# A minibinder on the helical face of a DjlA domain

The binder covered a largely helical surface of the DjlA N-terminal domain-containing co-chaperone from Magnetospirillum. A hydrophobic patch lay between a histidine-bearing loop and a cluster of acidic side chains.

Target sequence: MTPTDLTFDQCKAIAIFAFHMMVADHKAVQAEVRRVDWLEKQLGVEGKIAPAEYFAEPDIALFPDSRSRVALLAELYQVALADGYEHPDEHALLKRLIKAFLLPSITMSALNDWAHRPADSRPPLFEAVPLH

Starting minibinder, 87 residues: SLAVKLLLEAVDAHRDFLISNGVMTEKEFDDVYKAVKKKAEEKVEKARRAGRELSEEEYDDIYHLQVASSALFELPLQKRLRALGLN

Co-folded model of the target and the binder:
């Protein structure tokens, strides 16, 4: 996913949400910490999040449109799958976001299918996932 | 309360290591410590105002802050180790 469609604040929020997902089960494993570190690099926010900022869940109002909401969920689906969730929508944080965002079921189905594809065979996110 | 005291002692035990090895600045660590302390004390104050003991969920939330702080300290530590070629 490219960060060109997201604001800097949205990219920071995605990384902080990913951190909240990582710590939600009361376990901190090195692979998951490295996943968040890698995500920060891909989003261009490495070194830009003060350590204390991780302790507040980001405001979902930062993601007002379908495109930004799908971008956030796509990143978090990938984190959940890397953590071993077969069904990312069963993760408590993702359940809350999906309920709050109210995206069409066709959008959510396409997102789920996209996230389950091997990384080297995924098409660009917004070619695969209808936004309507 | 004892839960909050134990939490803050566990967090503070990392201070000298993180600062002396250049993993965090003193300000960054102190800001994390204050954020953890504030969140833990909010749970205790809520229970105190209600005239009750901490619930099991509130104890779990306080433990979660310890886990979260440990994970958070690991992020900059891994970056520092890579910068030094030790990882």
């Amino acid at each position: 996913m490219t960060p060109t469609d997201l604001t800097f604040d949205q990219c920071k929020a995605i990384a902080i949400f990913a951190f909240h997902m990582m710590v939600a089960d009361h376990k901190a494993v090195q692979a998951e910490v490295r996943r968040v570190d890698w995500l920060e690099k891909q989003l261009g926010v490495e070194g830009k999040i003060a350590p204390a900022e991780y302790f507040a869940e980001p405001d979902i109002a930062l993601f007002p449109d379908s495109r930004s909401r799908v971008a956030l969920l796509a990143e978090l689906y990938q984190v959940a799958l890397a953590d071993g969730y077969e069904h990312p929508d069963e993760h408590a944080l993702l359940k809350r976001l999906i309920k709050a965002f109210l995206l069409p079921s066709i959008t959510m189905s396409a997102l789920n299918d996209w996230a389950h594809r091997p990384a080297d065979s995924r098409p660009p996110l917004f070619e695969a996932v209808p936004l309507h | 309360s004892l839960a909050v005291k134990l939490l803050l002692e566990a967090v503070d035990a990392h201070r000298d290591f993180l600062i002396s090895n250049g993993v965090m600045t003193e300000k960054e660590f102190d800001d994390v410590y204050k954020a953890v302390k504030k969140k833990a004390e909010e749970k205790v104050e809520k229970a105190r105002r209600a005239g009750r003991e901490l619930s099991e969920e509130e104890y779990d939330d306080i433990y979660h802050l310890q886990v979260a702080s440990s994970a958070l300290f690991e992020l900059p530590l891994q970056k520092r180790l890579r910068a030094l070629g030790l990882n």

Helix 3 of the binder ran from the target's H26, across F19 and V33, to D37 and E40, while helix 2 lay against the target's P51 and F55. All structures and effects described here came from a structure prediction model and its interface score, and none was confirmed by experiment.

## Step 1: L2->E, H64->N, S69->A

Together, L2->E, H64->N and S69->A scored above the starting design and became the running best. In helix 3, N64 stayed against the target's A24 and H26 but gave up the histidine's hydrogen bonds to H26 and the V23 backbone. A69 settled onto the target's F55, which serine had only grazed, and the binder's A68 joined it. Position 2 lay outside the interface. Better burial of F55 may have helped, though no substitution was isolated.

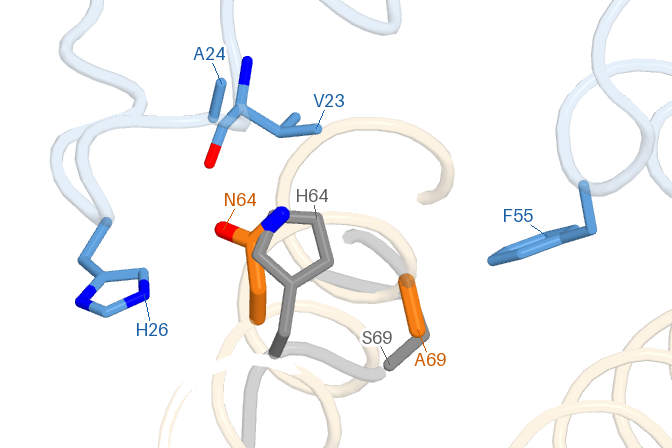
H64->N and S69->A, with old side chains gray, new ones orange, and the target's V23, A24, H26 and F55 blue. Each close-up shows one of several predicted models, with close polar atoms joined by dashes; the text follows the consensus of the predictions, so the two can differ.

## Step 2: S70->A

S70->A was predicted to be tolerated, scoring level with the running best, and was not kept. Neither side chain at this helix 3 position made steady contact with the target.

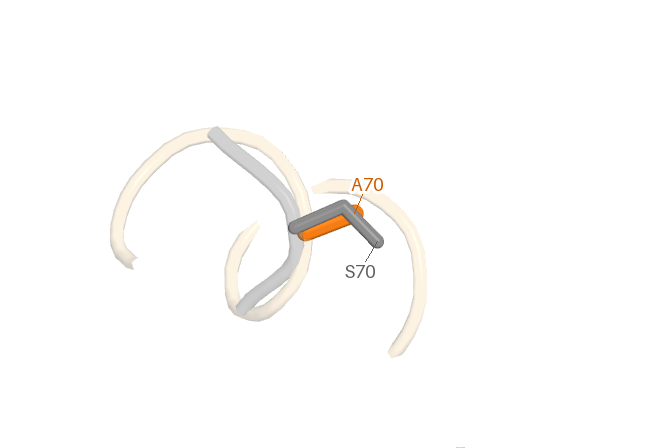
S70->A, with no target residue near enough to draw.

## Step 3: A68->K, E74->D

With A68->K and E74->D, the modelled interface deteriorated. A68 had nestled against the target's F19, V23 and F55; the long, charged lysine lost F19. D74 lost the glutamate's hydrogen bond to target Q30 and its packing on V33. Either could have been costly, and new contacts elsewhere with the target's V33 and A52 did not compensate.

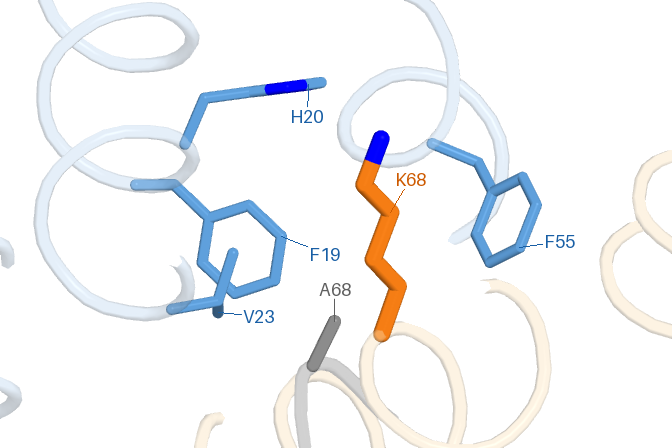
A68->K beside the target's F19, H20, V23 and F55.

## Step 4: E28->Q, A68->L

The pair E28->Q and A68->L scored below the running best. The variant had no reliable pose, so its contacts were unknown. E28, in helix 2, had rested on the target's P51. Another larger residue at 68 hinted at limited room beside the target's F19, V23 and F55, but both replacements had come with a second change.

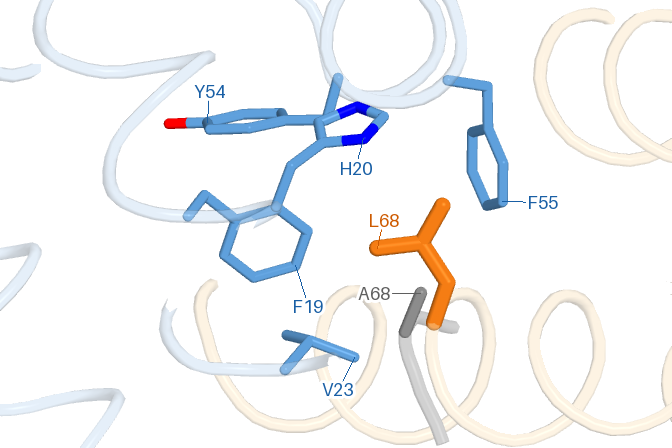
A68->L among the target's F19, H20, V23, Y54 and F55.

## Step 5: R82->A

R82->A left the score about unchanged and was not carried forward. Alanine removed this helix 3 residue's salt bridges to the target's D37 and E46, and the binder's E74 slipped off target V33. The bridges apparently contributed little, perhaps because water competes well for charges at an interface's edge.

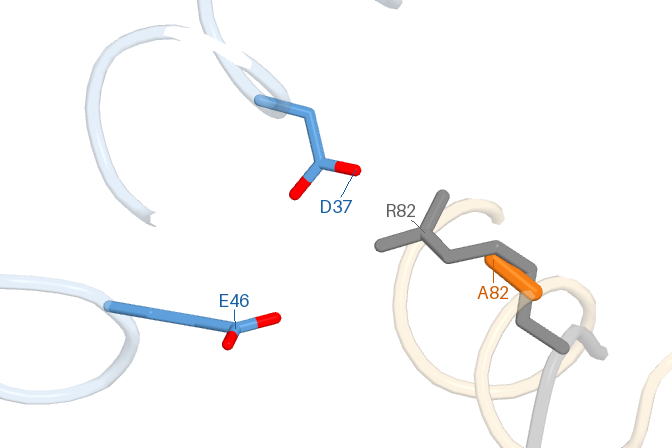
R82->A facing the target's D37 and E46.

## Step 6: Y63->T, A71->F, L75->K

Y63->T, A71->F and L75->K were predicted to be neutral as a set, and the running best stood. T63 lost the tyrosine's contact with target H26. F71 reached beyond the target's F19 to V23, V29, E32 and V33, while K75 gave up F19 and formed salt bridges with D37 and E40. The binder's M24, E28 and L72 all left target P51, so gains and losses may have cancelled.

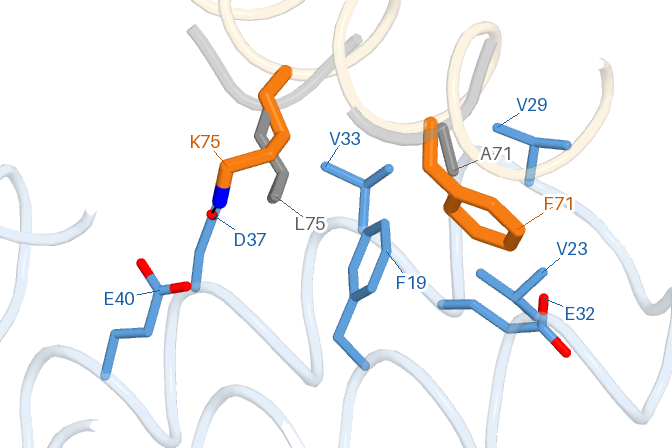
A71->F and L75->K with the target's F19, V23, V29, E32, V33, D37 and E40.

## Step 7: Y59->K, Q78->L

Y59->K with Q78->L was superior by the score and became the running best. Position 59 made no steady target contact either way. Further along helix 3, Q78 had hydrogen-bonded to target Q30; leucine instead lay against R34 and D37, presumably on their aliphatic portions. The binder's E74 also lost its bond to Q30. The new packing was a plausible source of the gain, although K59 could have contributed indirectly.

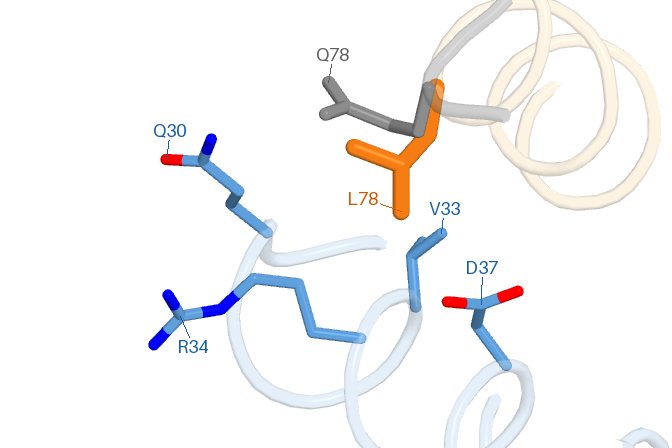
Q78->L near the target's Q30, V33, R34 and D37.

## Step 8: V32->G, D60->W

V32->G and D60->W were predicted to be severely damaging, and the model could not place the binder with confidence. V32 had joined helix 2 to the target's P51 and F55; glycine offers no side chain and tends to destabilize helices. D60 had only brushed target H26, and a bulky tryptophan there may have added to the harm.

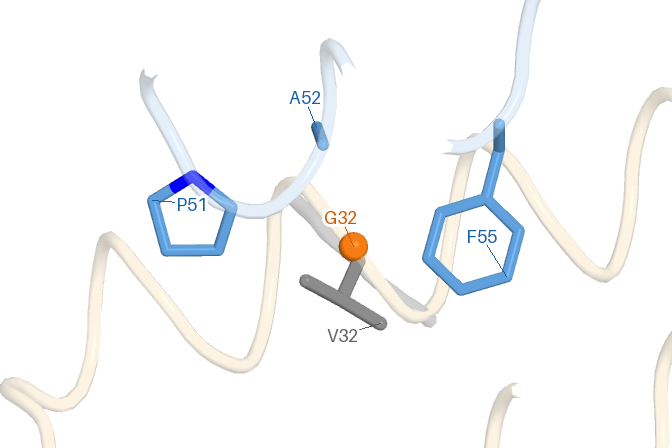
V32->G, overlaid on the earlier design's pose, with the target's P51, A52 and F55.

## Step 9: K79->E

K79->E alone was predicted to bind worse. The lysine, in helix 3, had formed a salt bridge with target E40. Glutamate put a negative charge near the target's D37, E40 and E46, and the binder's L78 lost its contact with D37. Repulsion from this acidic cluster was the likely cause.

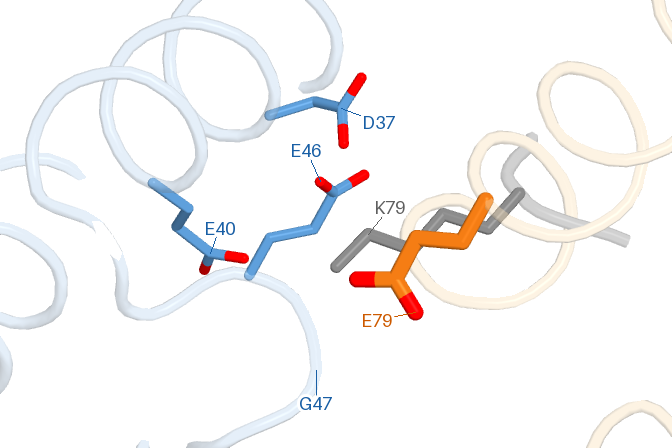
K79->E facing the target's D37, E40, E46 and G47.

## Step 10: A69->R, E74->D

A69->R combined with E74->D scored far below the running best, leaving no dependable pose. A69 had lain on the target's F55 and E74 on V33. Arginine may have been too large and polar for the spot beside F55, but its effect could not be separated from the aspartate's.

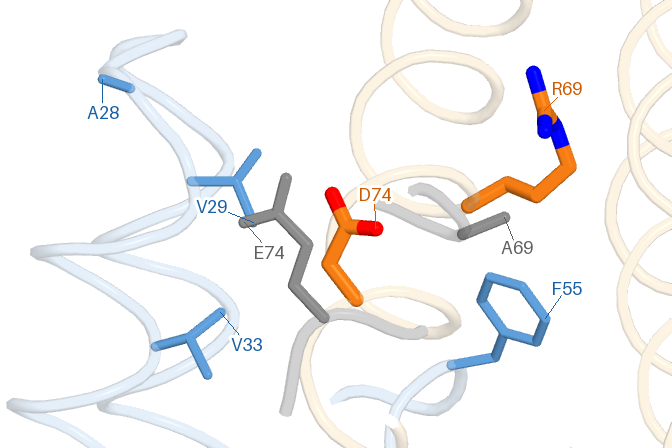
A69->R and E74->D with the target's A28, V29, V33 and F55.

## Step 11: E28->L, A69->I, L75->H

The modelled interface deteriorated sharply with E28->L, A69->I and L75->H, and the binder's placement became uncertain. The original residues had touched the target at P51 (E28), F55 (A69), and V33, D37 and Y54 (L75). Branched isoleucine might have crowded F55, or histidine fitted the leucine's site poorly; the culprit remained unresolved.

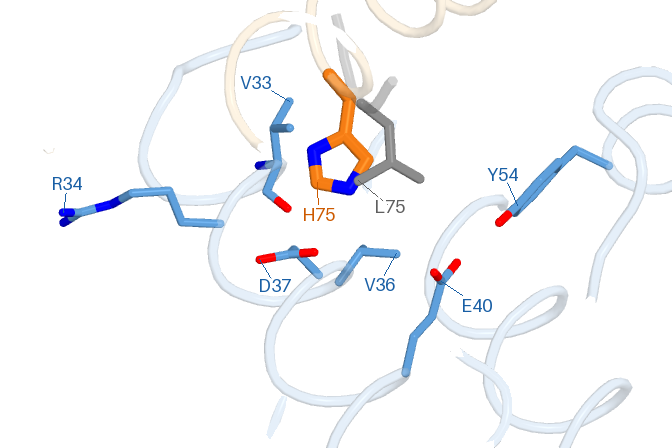
L75->H, superposed on the earlier design's pose, with the target's V33, R34, V36, D37, E40 and Y54.

## Step 12: E74->D

On its own, E74->D was inferior by the score. Both side chains touched the target's V33, so the contacts did not explain the loss, though aspartate is shorter and less favorable in a helix. This substitution could thus have accounted for some of the decline in steps 3 and 10.

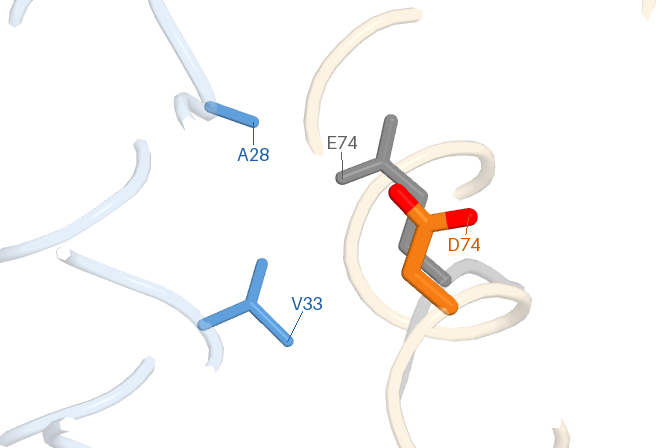
E74->D beside the target's A28 and V33.

## Step 13: A35->L, E74->F, L78->M

A35->L, E74->F and L78->M were predicted to bind far worse, with no convincing pose to inspect. A35, in helix 2, had just skimmed the target's A52 and F55, while E74 met V33 and L78 met R34 and D37. The added bulk at 35 or 74 may not have fitted, but none of the changes could be singled out.

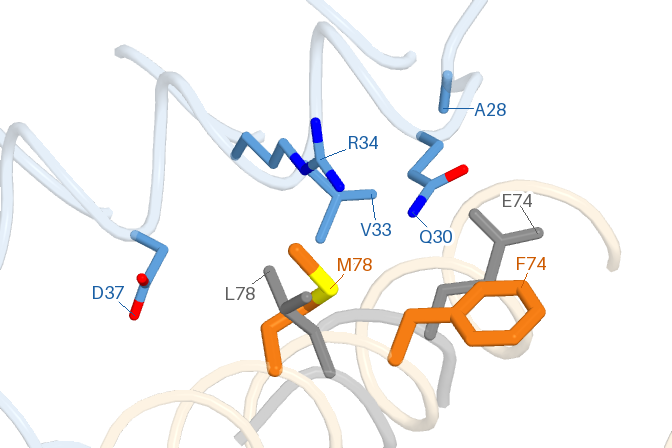
E74->F and L78->M near the target's A28, Q30, V33, R34 and D37.

## Step 14: K39->V, L75->Y

K39->V with L75->Y fell far below the running best by the score. In helix 2, the short valine scarcely reached target F55, on which lysine had rested. Y75 gained a hydrogen bond to target E40 but lost Y54, and the binder's E74 and L78 came away from the target's V33, R34 and D37. The larger ring may have lifted helix 3, on top of the loss at F55.

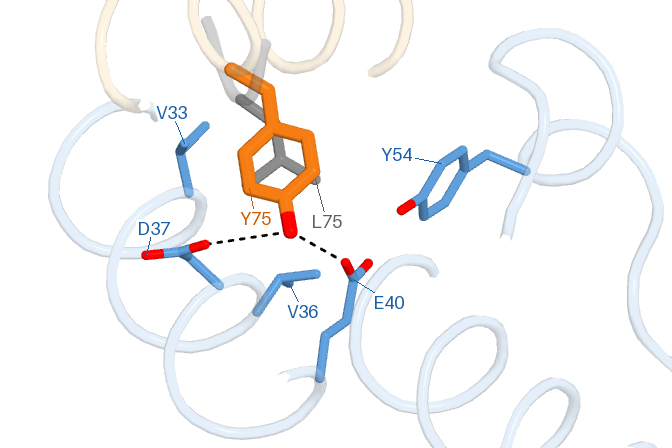
L75->Y among the target's V33, V36, D37, E40 and Y54.

## Step 15: E28->Q

E28->Q by itself was predicted to be damaging, so it may also have contributed in step 4. Glutamine still lay on the target's P51, but the binder's K39 lost contact with target F55. A small shift of helix 2 was possible; the contacts gave no direct reason to prefer the charge.

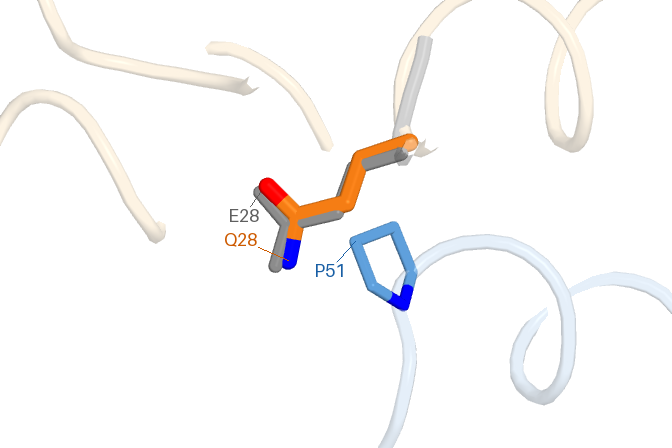
E28->Q against the target's P51.

## Step 16: D60->L, N64->D

D60->L and N64->D together scored below the running best. L60 lost the aspartate's faint contact with target H26, whereas D64 stayed against H26 and added a hydrogen bond to it. That bond did not translate into a gain, and the contacts left the decline unexplained.

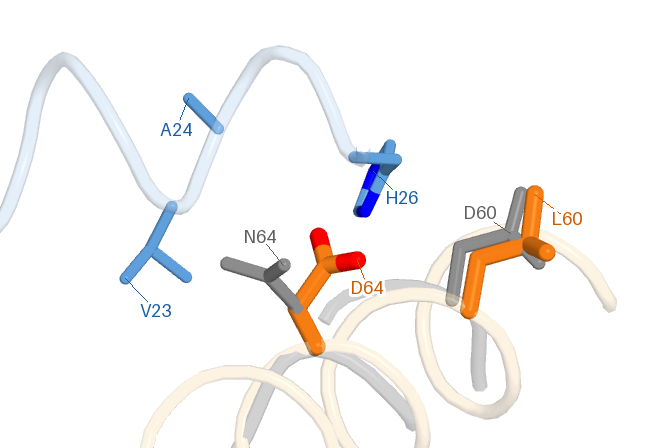
D60->L and N64->D near the target's V23, A24 and H26.

## Step 17: P76->L

P76->L was predicted to bind far better and became the running best. Proline had made no steady target contact, whereas leucine packed against the target's P51, and the binder's K79 added a salt bridge to target D37. Proline lacks a backbone amide hydrogen, so replacing it probably regularized helix 3 as well as extending the hydrophobic contact.

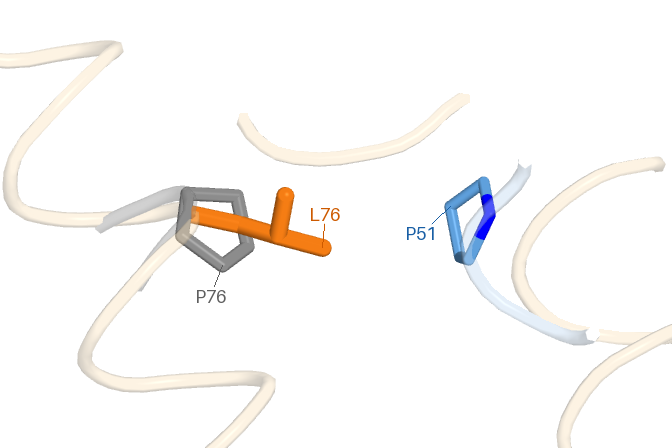
P76->L next to the target's P51.

## What this target wants from a binder

The best design overall came from step 17 and scored far above the start, with a confidently modelled interface. It carried L2->E, Y59->K, H64->N, S69->A, P76->L and Q78->L.

Final sequence: SEAVKLLLEAVDAHRDFLISNGVMTEKEFDDVYKAVKKKAEEKVEKARRAGRELSEEEKDDIYNLQVAASALFELLLLKRLRALGLN

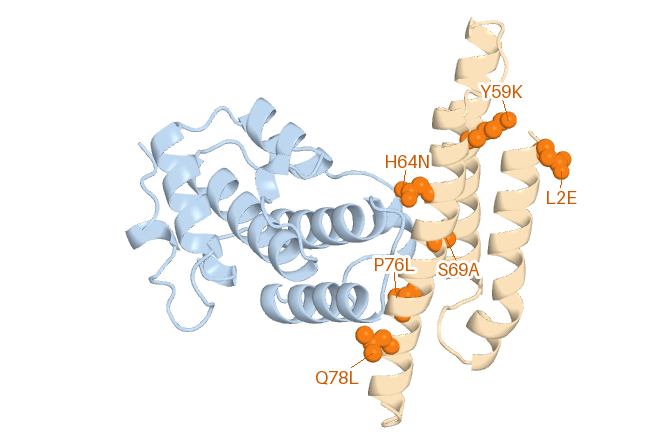
The final complex, with the target pale blue, the binder pale orange, and side chains that differ from the start as orange spheres.

The predictions favored a hydrophobic core over the target's F19, V23, P51, Y54 and F55, supplied by the binder's V32, V36, A68, A71, L72, L75 and L76. Leucine in place of proline at binder position 76 gave the clearest gain. Alanine seemed to suit binder positions 68 and 69, although larger residues were tried only in combinations.

Around that core, the best design placed N64 against target H26 and L78 against R34 and D37. The predictions preferred glutamate at binder positions 28 and 74, where even conservative replacements scored lower. They also favored lysine at 79, facing the target's D37 and E40, while R82 appeared dispensable.

The plainest thing to avoid was a negative charge facing that acidic cluster. Glycine at binder position 32 and histidine or tyrosine at 75 were suspect, having appeared only in strongly disfavored combinations. Extra hydrogen bonds did not reliably help, and the predicted gains came with added nonpolar packing.